# Sequence changes in a minibinder against fungal mannosyl-oligosaccharide glucosidase

Target, fungal mannosyl-oligosaccharide glucosidase: MLSLLPPDSPHLGAILDLVRDPEHLWSPYGLRSLSASHPEYGQGENYWKGPIWVQMNYLVLGALHKKYAKEAGPYQEKAQQIYTELRKNVVDNVFKEYERTGYVWEQYDPNNGEGRRSHPFTGWTSLVTLIISEKY

Starting binder: VTESDYRRFFIDIAKQVVREDNPEASELFLEVLDNEDKTNAELVAYFVAVQAKKKNPSLARAFKKYAKRSGNRAARRAYRKIYLQ

Predicted complex (target, then binder):
Amino acid sequence: MLSLLPPDSPHLGAILDLVRDPEHLWSPYGLRSLSASHPEYGQGENYWKGPIWVQMNYLVLGALHKKYAKEAGPYQEKAQQIYTELRKNVVDNVFKEYERTGYVWEQYDPNNGEGRRSHPFTGWTSLVTLIISEKY
Amino acid sequence: VTESDYRRFFIDIAKQVVREDNPEASELFLEVLDNEDKTNAELVAYFVAVQAKKKNPSLARAFKKYAKRSGNRAARRAYRKIYLQ
């Protein structure tokens, strides 16, 4: 969905605002899996109360890196700034938890960055190696 | 993260994939290898081939497909040595 928007869409601007907003998707450890502003957020499932999933962050980073930071538009610089910060936050946290625990994890807690649920778990989290190498 | 730290981390990822015996994790990891820097992808090829044959049938199947179609020479050599002999 994100990568389908033209670089000058006002919807892109609104999405980037939600991405960078700590009250919505932004955390120091990566993006939450669902915005707290959505009516379905937190409904009936504790599992989806905003944990960080590396694969979602990988897709967002890819769209920012390959498209919105490269293409001319009113949000080009903002997309680059978000990309740089988000990539650092995701990589630093995954590596911090790996050094602390010896594992990569199924999900990460947006409040403190700690690995949660399954370990050892590579699943989609092995995509972090492509985030490090910028291969989207 | 230093290059040395990253390589150790990448090897540990491969070790975790071997242990999980999870078809989805196995297929994804081989896609990661196909897209990863050539030197890093070669680093784990022989280990993955040997360990998957011993204890991870899903990864062994995925590795065979990867080795046959990839440009990873270490994976091709490992496939021939471990799976065809």

All structures and binding effects described here are computational predictions, not experimental measurements.

## V1->S, F9->I, Q16->S

Engineered into the starting binder, V1->S, F9->I and Q16->S greatly loosen predicted binding. Originally, binder V1 rests on target F95, and F9, in helix 1, sits among target F95, Y98, V104 and V128. Binder Q16 hydrogen-bonds to the backbone of target V104. The variant cannot be placed reliably, but smaller side chains may leave this hydrophobic patch underfilled.

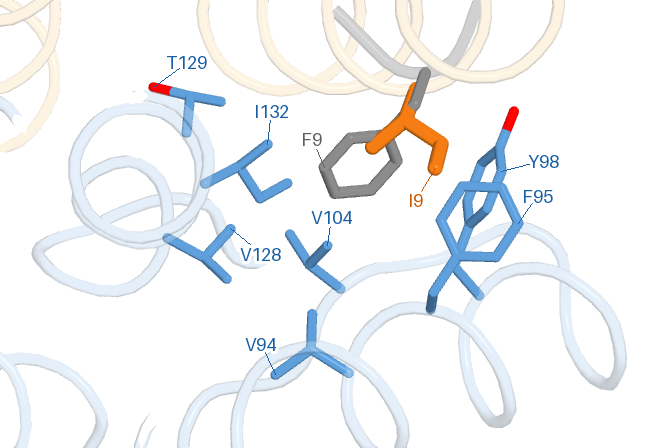
F9->I on the earlier pose, with the old side chain gray, the new one orange and target residues, including F95, Y98 and V128, blue. Throughout, dashed lines are the polar contacts of just the one model drawn; some don't hold up in repeat predictions, and the text doesn't count them.

## Y6->F, F9->I, I13->P

It would seem that Y6->F, F9->I and I13->P leave predicted affinity far below the starting level. Binder Y6 loses the hydroxyl that likely makes its hydrogen bond to the target T129 backbone. Proline replaces a side chain lying against target V104 and S126 and, lacking an amide hydrogen, may also distort helix 1.

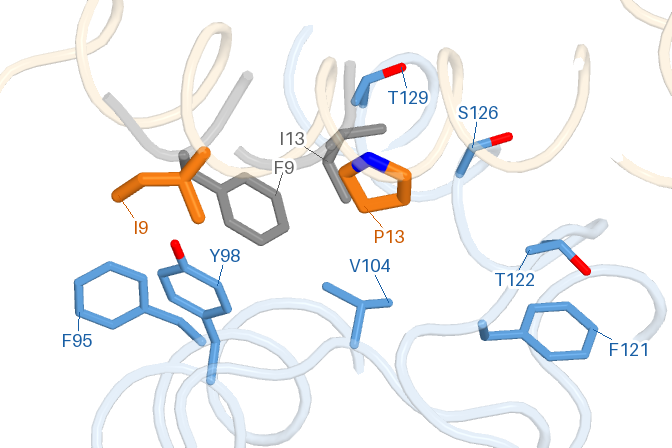
F9->I and I13->P near target F95, Y98, V104 and S126.

## F9->Y, E20->L, N35->Q

For F9->Y, E20->L and N35->Q, the computed verdict is a severely impaired binder with no dependable pose. Tyrosine brings a hydroxyl to a largely nonpolar site. Leucine's side chain cannot reproduce the hydrogen bonds from binder loop residue E20 to target F121 and T122, while glutamine lengthens a residue that touches target L130.

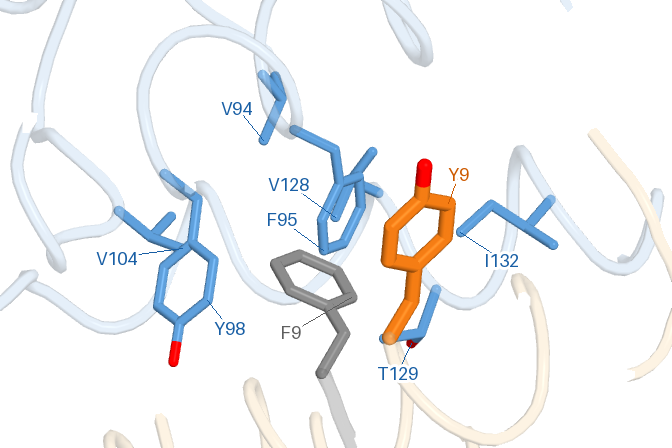
F9->Y among target F95, Y98, V104 and V128.

## V1->W, F9->I, E20->H

V1->W, F9->I and E20->H are predicted to make the binder hold the target less well than the starting design does. The first two reshape side chains that meet target F95, and the third removes the carboxylate beside target T122. With the pose uncertain, no single change can be blamed.

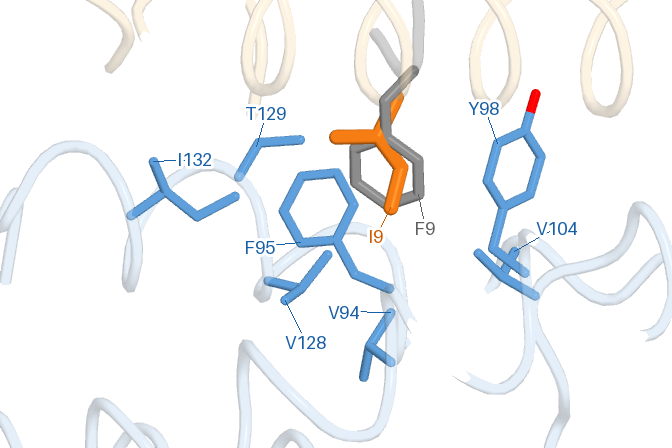
F9->I beside target V94, F95, Y98 and V128.

## R8->A, E20->H, F29->V

Modelled affinity after R8->A, E20->H and F29->V stands far below that of the starting design. Binder R8 and F29 only graze target Y98 and S126, respectively. Disturbed hydrogen bonds at binder position 20 are one possible cause and weaker packing within the binder another, but no trustworthy pose distinguishes them.

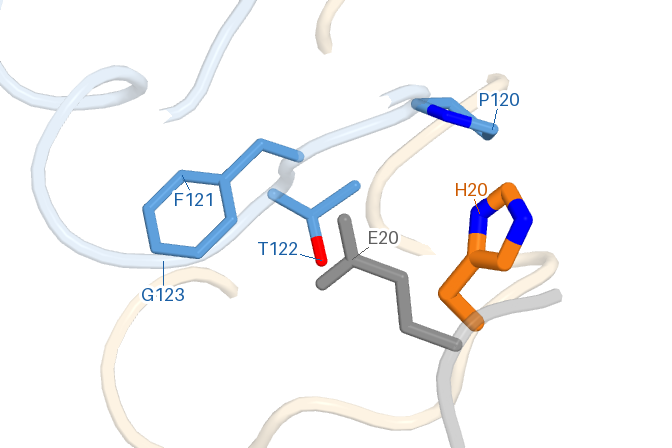
E20->H beside target P120, F121 and T122.

## R8->K, I13->V, V17->E, E36->R

Per the model, R8->K, I13->V, V17->E and E36->R probably lower affinity sharply, so the start remains the best design so far. Valine shortens binder I13, which reaches target V104 and S126, and glutamate puts a charge where binder V17 meets target T122. Burying that charge could be costly, although the variant's placement is unresolved.

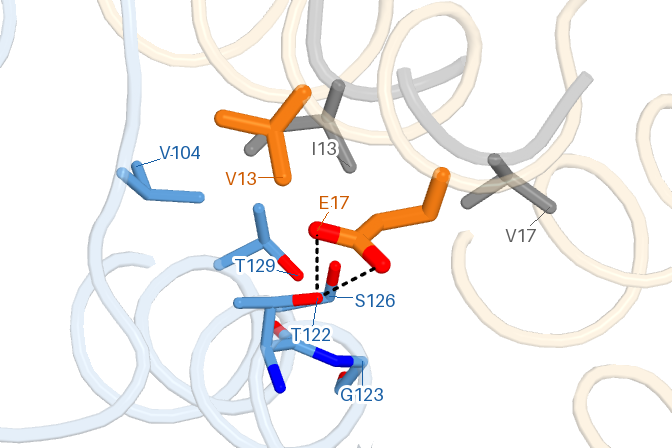
I13->V and V17->E near target V104, T122 and S126.

## I11->L, N35->A, E36->P

Introduced together, I11->L, N35->A and E36->P tighten predicted binding and are carried forward. Binder loop position 35 leaves target L130 and just brushes S133, while binder L11 and P36 make no lasting contact.

Elsewhere, binder F10 gains target I132, and binder I13 and F29 gain target T129, although the hydrogen bond to target V104 disappears. Proline may stiffen the loop and help reseat the helices.

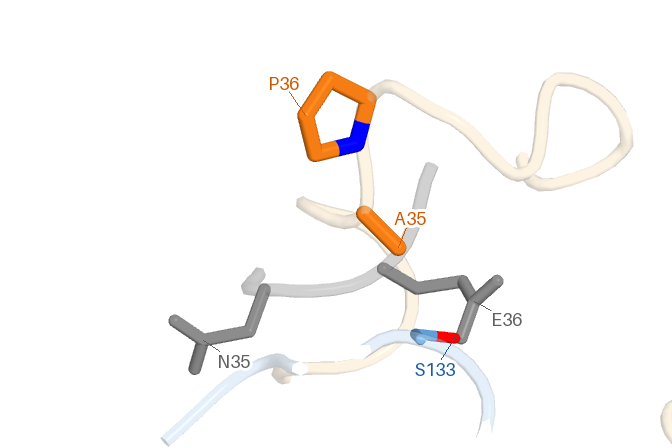
N35->A and E36->P near target S133, with the old binder laid onto the new pose.

## F10->I, L28->I, D37->N

F10->I, L28->I and D37->N appear to leave computed affinity much higher, giving a new best design so far. Binder I10 keeps target T129 and I132. In helix 2, binder I28 covers target G123, S126 and L127, where leucine meets only L127, suggesting a better fit for isoleucine's shape.

Binder N37 now touches target S133, and binder Y6 gains a hydrogen bond to target D92, while binder I13 leaves target V104 and S126. The individual contributions cannot be separated.

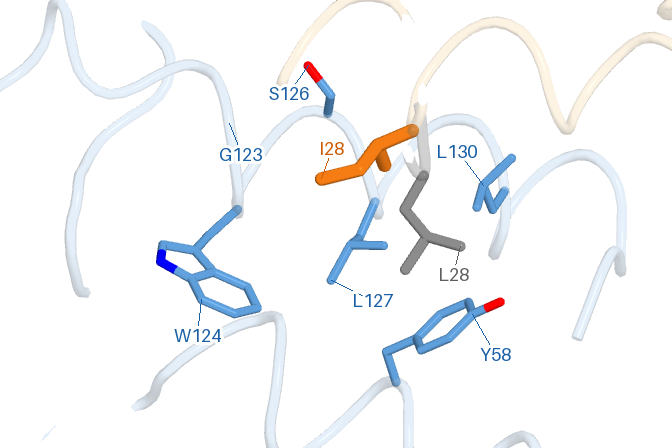
L28->I against target G123, S126, L127 and L130.

## F9->Y, E20->A, P36->I

The predicted verdict on F9->Y, E20->A and P36->I is a binder far weaker than the best design so far. By this stage binder E20 has no persistent contact, and binder P36 leans on target E134. A poorly accommodated hydroxyl at position 9 or a looser loop could be responsible, but the pose is too uncertain to tell.

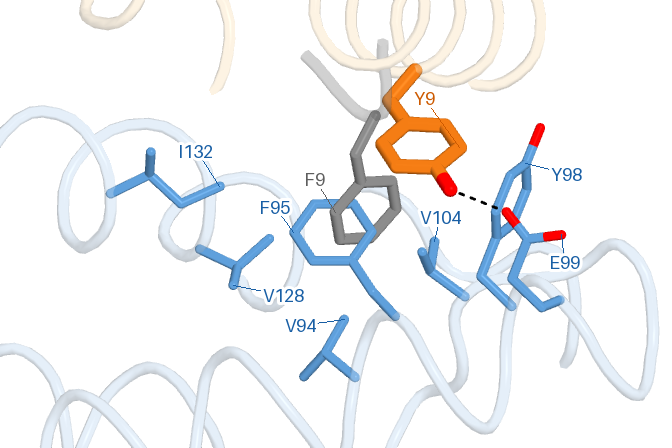
F9->Y near target V94, F95, Y98 and V104.

## F9->L, D12->H, E20->Q, N22->D

In the model, F9->L, D12->H, E20->Q and N22->D make the design bind better, and all are kept. Binder L9 retains target F95 and Y98 and exchanges V94, V104 and V128 for I132, so an aromatic ring seems dispensable here. Binder H12 lies against target Y98 without aspartate's hydrogen bond. Binder Q20 gains target F121, which binder D22 only skims, and binder R8 settles on target F95.

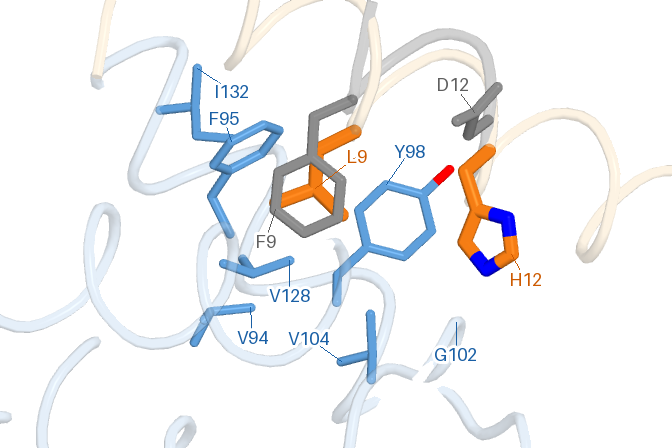
F9->L and D12->H beside target F95, Y98 and I132.

## Y6->L, Q16->R, V17->L

Predicted affinity after Y6->L, Q16->R and V17->L stands below that of the best design so far. Binder L6 still meets target V91 and I132 but cannot hydrogen-bond to D92. Binder positions 16 and 17 both leave target F121 for neighbouring loop residues, which may be a poorer surface to cover.

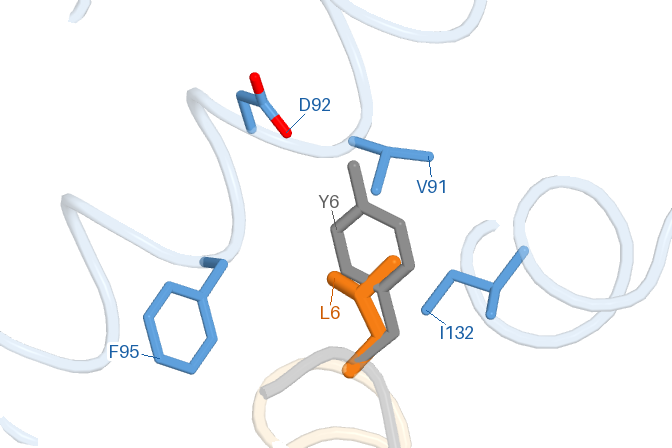
Y6->L near target V91, D92 and I132.

## R8->K, D34->Y, A35->G

According to the model, R8->K, D34->Y and A35->G probably reduce affinity greatly, and they are not kept. The original residues touch target F95, K135 and S133, respectively. No reliable pose emerges, but removing an acid beside a lysine and adding a flexible glycine could both be unfavorable.

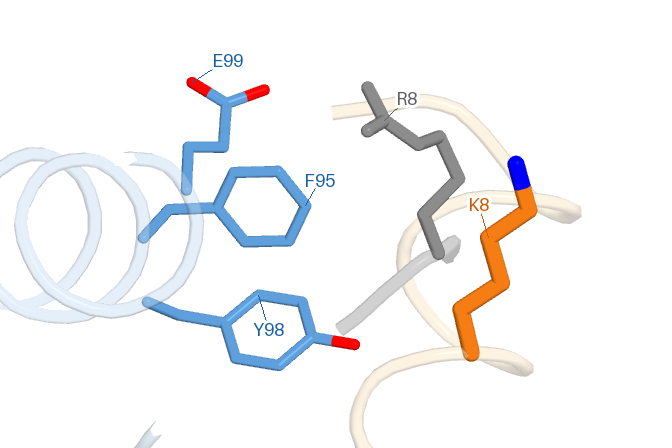
R8->K near target F95, Y98 and E99.

## Y6->F, A25->M, I28->Q

Built into the best design so far, Y6->F, A25->M and I28->Q strongly loosen predicted binding. Binder F6 loses target V91 and the hydrogen bond to D92. Binder M25 loses target F121 and the bond from its own backbone to target S126. Polar Q28 keeps only target L127, suggesting a poor match to this leucine-rich surface.

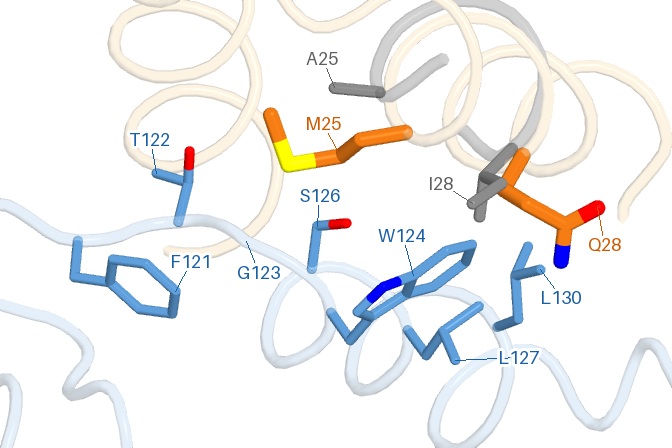
I28->Q and A25->M near target F121, G123, S126 and L127.

## H12->K, I13->H, A25->S, F29->H

It would seem that H12->K, I13->H, A25->S and F29->H leave modelled affinity far lower. Binder H13 and S25 both hydrogen-bond to target S126 but abandon F121. Target T129 loses most of its contact with binder positions 13 and 29, while binder K12 stays on target Y98. The added hydrogen bonds apparently do not repay the lost nonpolar packing.

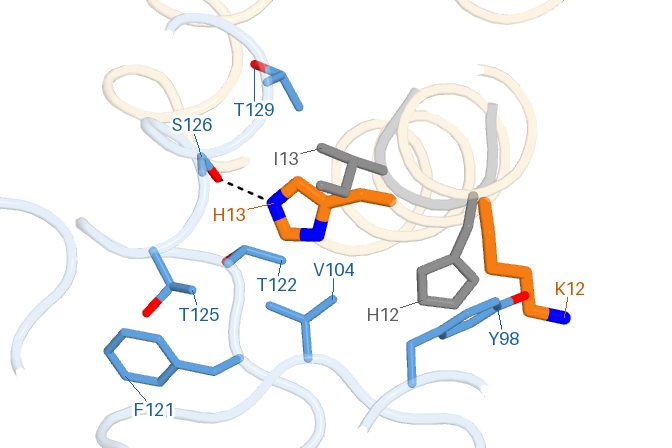
I13->H and H12->K near target Y98, F121, S126 and T129.

## L9->W, I10->T, E31->D, A35->D

For L9->W, I10->T, E31->D and A35->D, the computed verdict is a greatly impaired binder of uncertain placement. Tryptophan may crowd target F95 and Y98, and threonine offers less nonpolar surface to target T129 and I132. Shortening binder E31 could also strain its salt bridge with target K135.

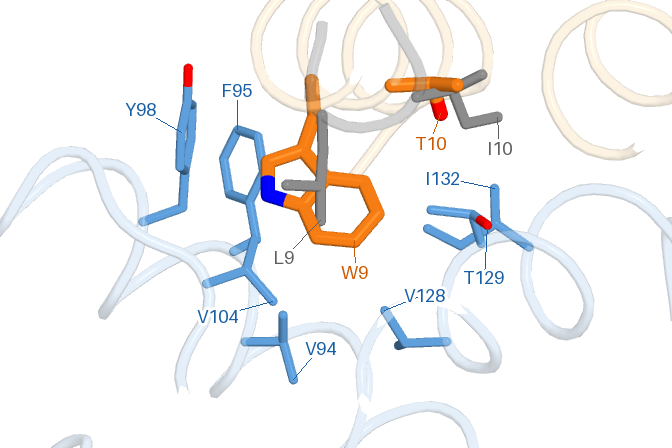
L9->W and I10->T among target F95, Y98, T129 and I132.

## D5->E, I28->V, A35->G

D5->E, I28->V and A35->G are expected to make the design bind worse. Binder E5 keeps target F95 but approaches the like charge of target E99. Binder V28, one carbon smaller, holds target L127 and L130 yet misses G123 and S126, and binder G35 loses target S133. Repulsion and thinner packing plausibly both contribute.

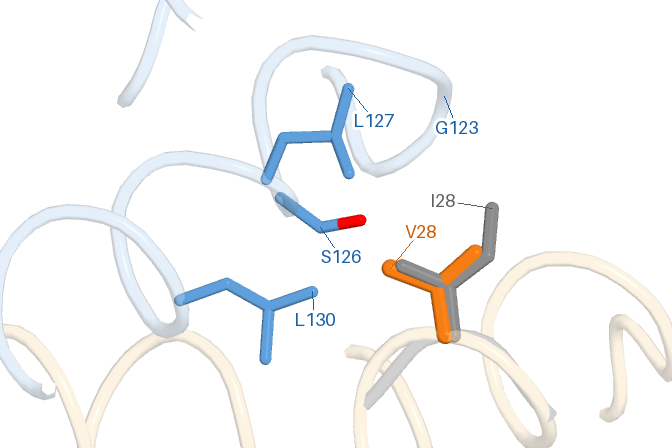
I28->V beside target G123, S126, L127 and L130.

## Y6->F, L9->Q, E31->L

Computed affinity after Y6->F, L9->Q and E31->L stands far below that of the best design so far. The changes remove the hydroxyl partnering target D92 and the charge partnering target K135, and put an amide where leucine meets target F95. Without a credible pose, their relative costs are unknown.

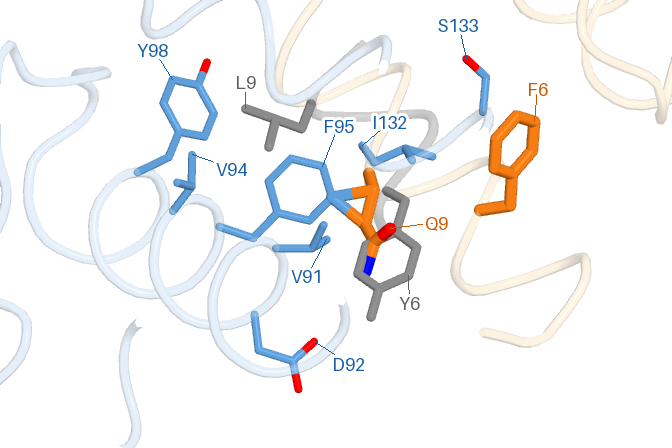
L9->Q and Y6->F near target D92, F95, Y98 and I132.

## H12->M, Q16->F, N40->Q

Per the model, H12->M, Q16->F and N40->Q probably cause a large drop in affinity. Binder M12 keeps target Y98, and binder Q40, in helix 3, still hydrogen-bonds to target S133. Binder F16 moves from target F121 to P120 and T122, and contacts with target K96 and E134 lapse. These modest differences do not fully explain the drop.

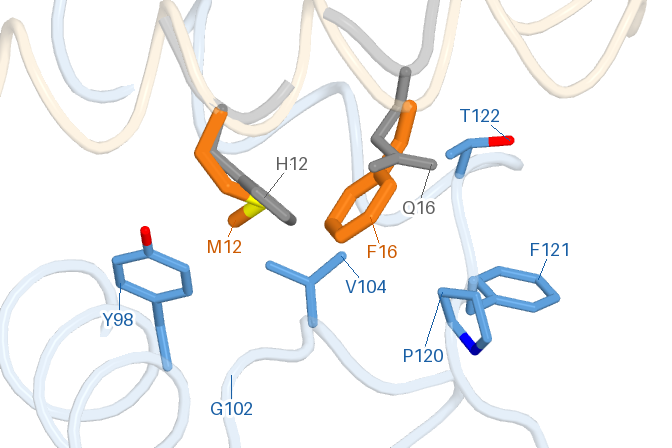
H12->M and Q16->F near target Y98, P120, F121 and T122.

## V1->K, Y6->V, H12->K, E31->K

Engineered into the best design so far, V1->K, Y6->V, H12->K and E31->K greatly weaken predicted binding. Binder K1 and V6 both lose target D92, though binder K12 keeps target Y98. Charge reversal at binder position 31 ends the salt bridge with target K135. The binder also shifts, perhaps in response, and its I10 and F29 lose target I132 and T129, respectively.

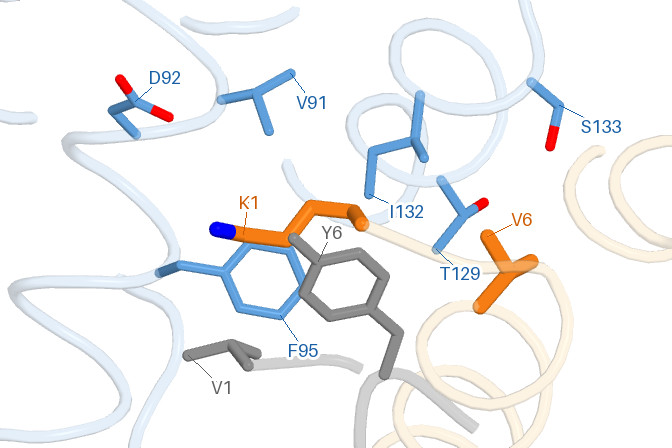
V1->K and Y6->V near target V91, D92, F95 and I132, with the old binder laid onto the new pose.

## What the predictions favor

The best design overall carries F9->L, F10->I, I11->L, D12->H, E20->Q, N22->D, L28->I, N35->A, E36->P and D37->N, and is predicted to bind far better than the start.

Its sequence: VTESDYRRLILHIAKQVVRQDDPEASEIFLEVLDAPNKTNAELVAYFVAVQAKKKNPSLARAFKKYAKRSGNRAARRAYRKIYLQ

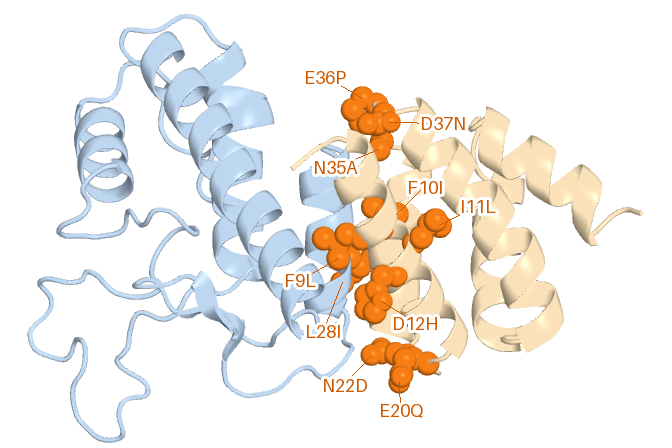
The whole final complex, with the target pale blue, the binder pale orange and side chains that differ from the start as orange spheres.

The predictions favor medium-sized hydrophobic side chains against the target's helices. Binder L9 covers target F95, Y98 and I132, binder I10 meets target T129 and I132, and binder I28 spans target G123, S126, L127 and L130. Binder I13, Q16, V17, Q20 and the small A25 gather around target loop residue F121.

Around this core, the favored polar groups have specific partners: binder Y6 with target D92, binder E31 with target K135, and binder N40 with target S133.

Because changes always come in groups, advice on single positions is inferred. The predictions disfavor designs with isoleucine, tyrosine, tryptophan or glutamine at binder position 9, polar replacements at 10, 13, 28 or 29, proline within helix 1, or glycine at 35. They likewise favor keeping tyrosine at 6, glutamine at 16 and glutamate at 31.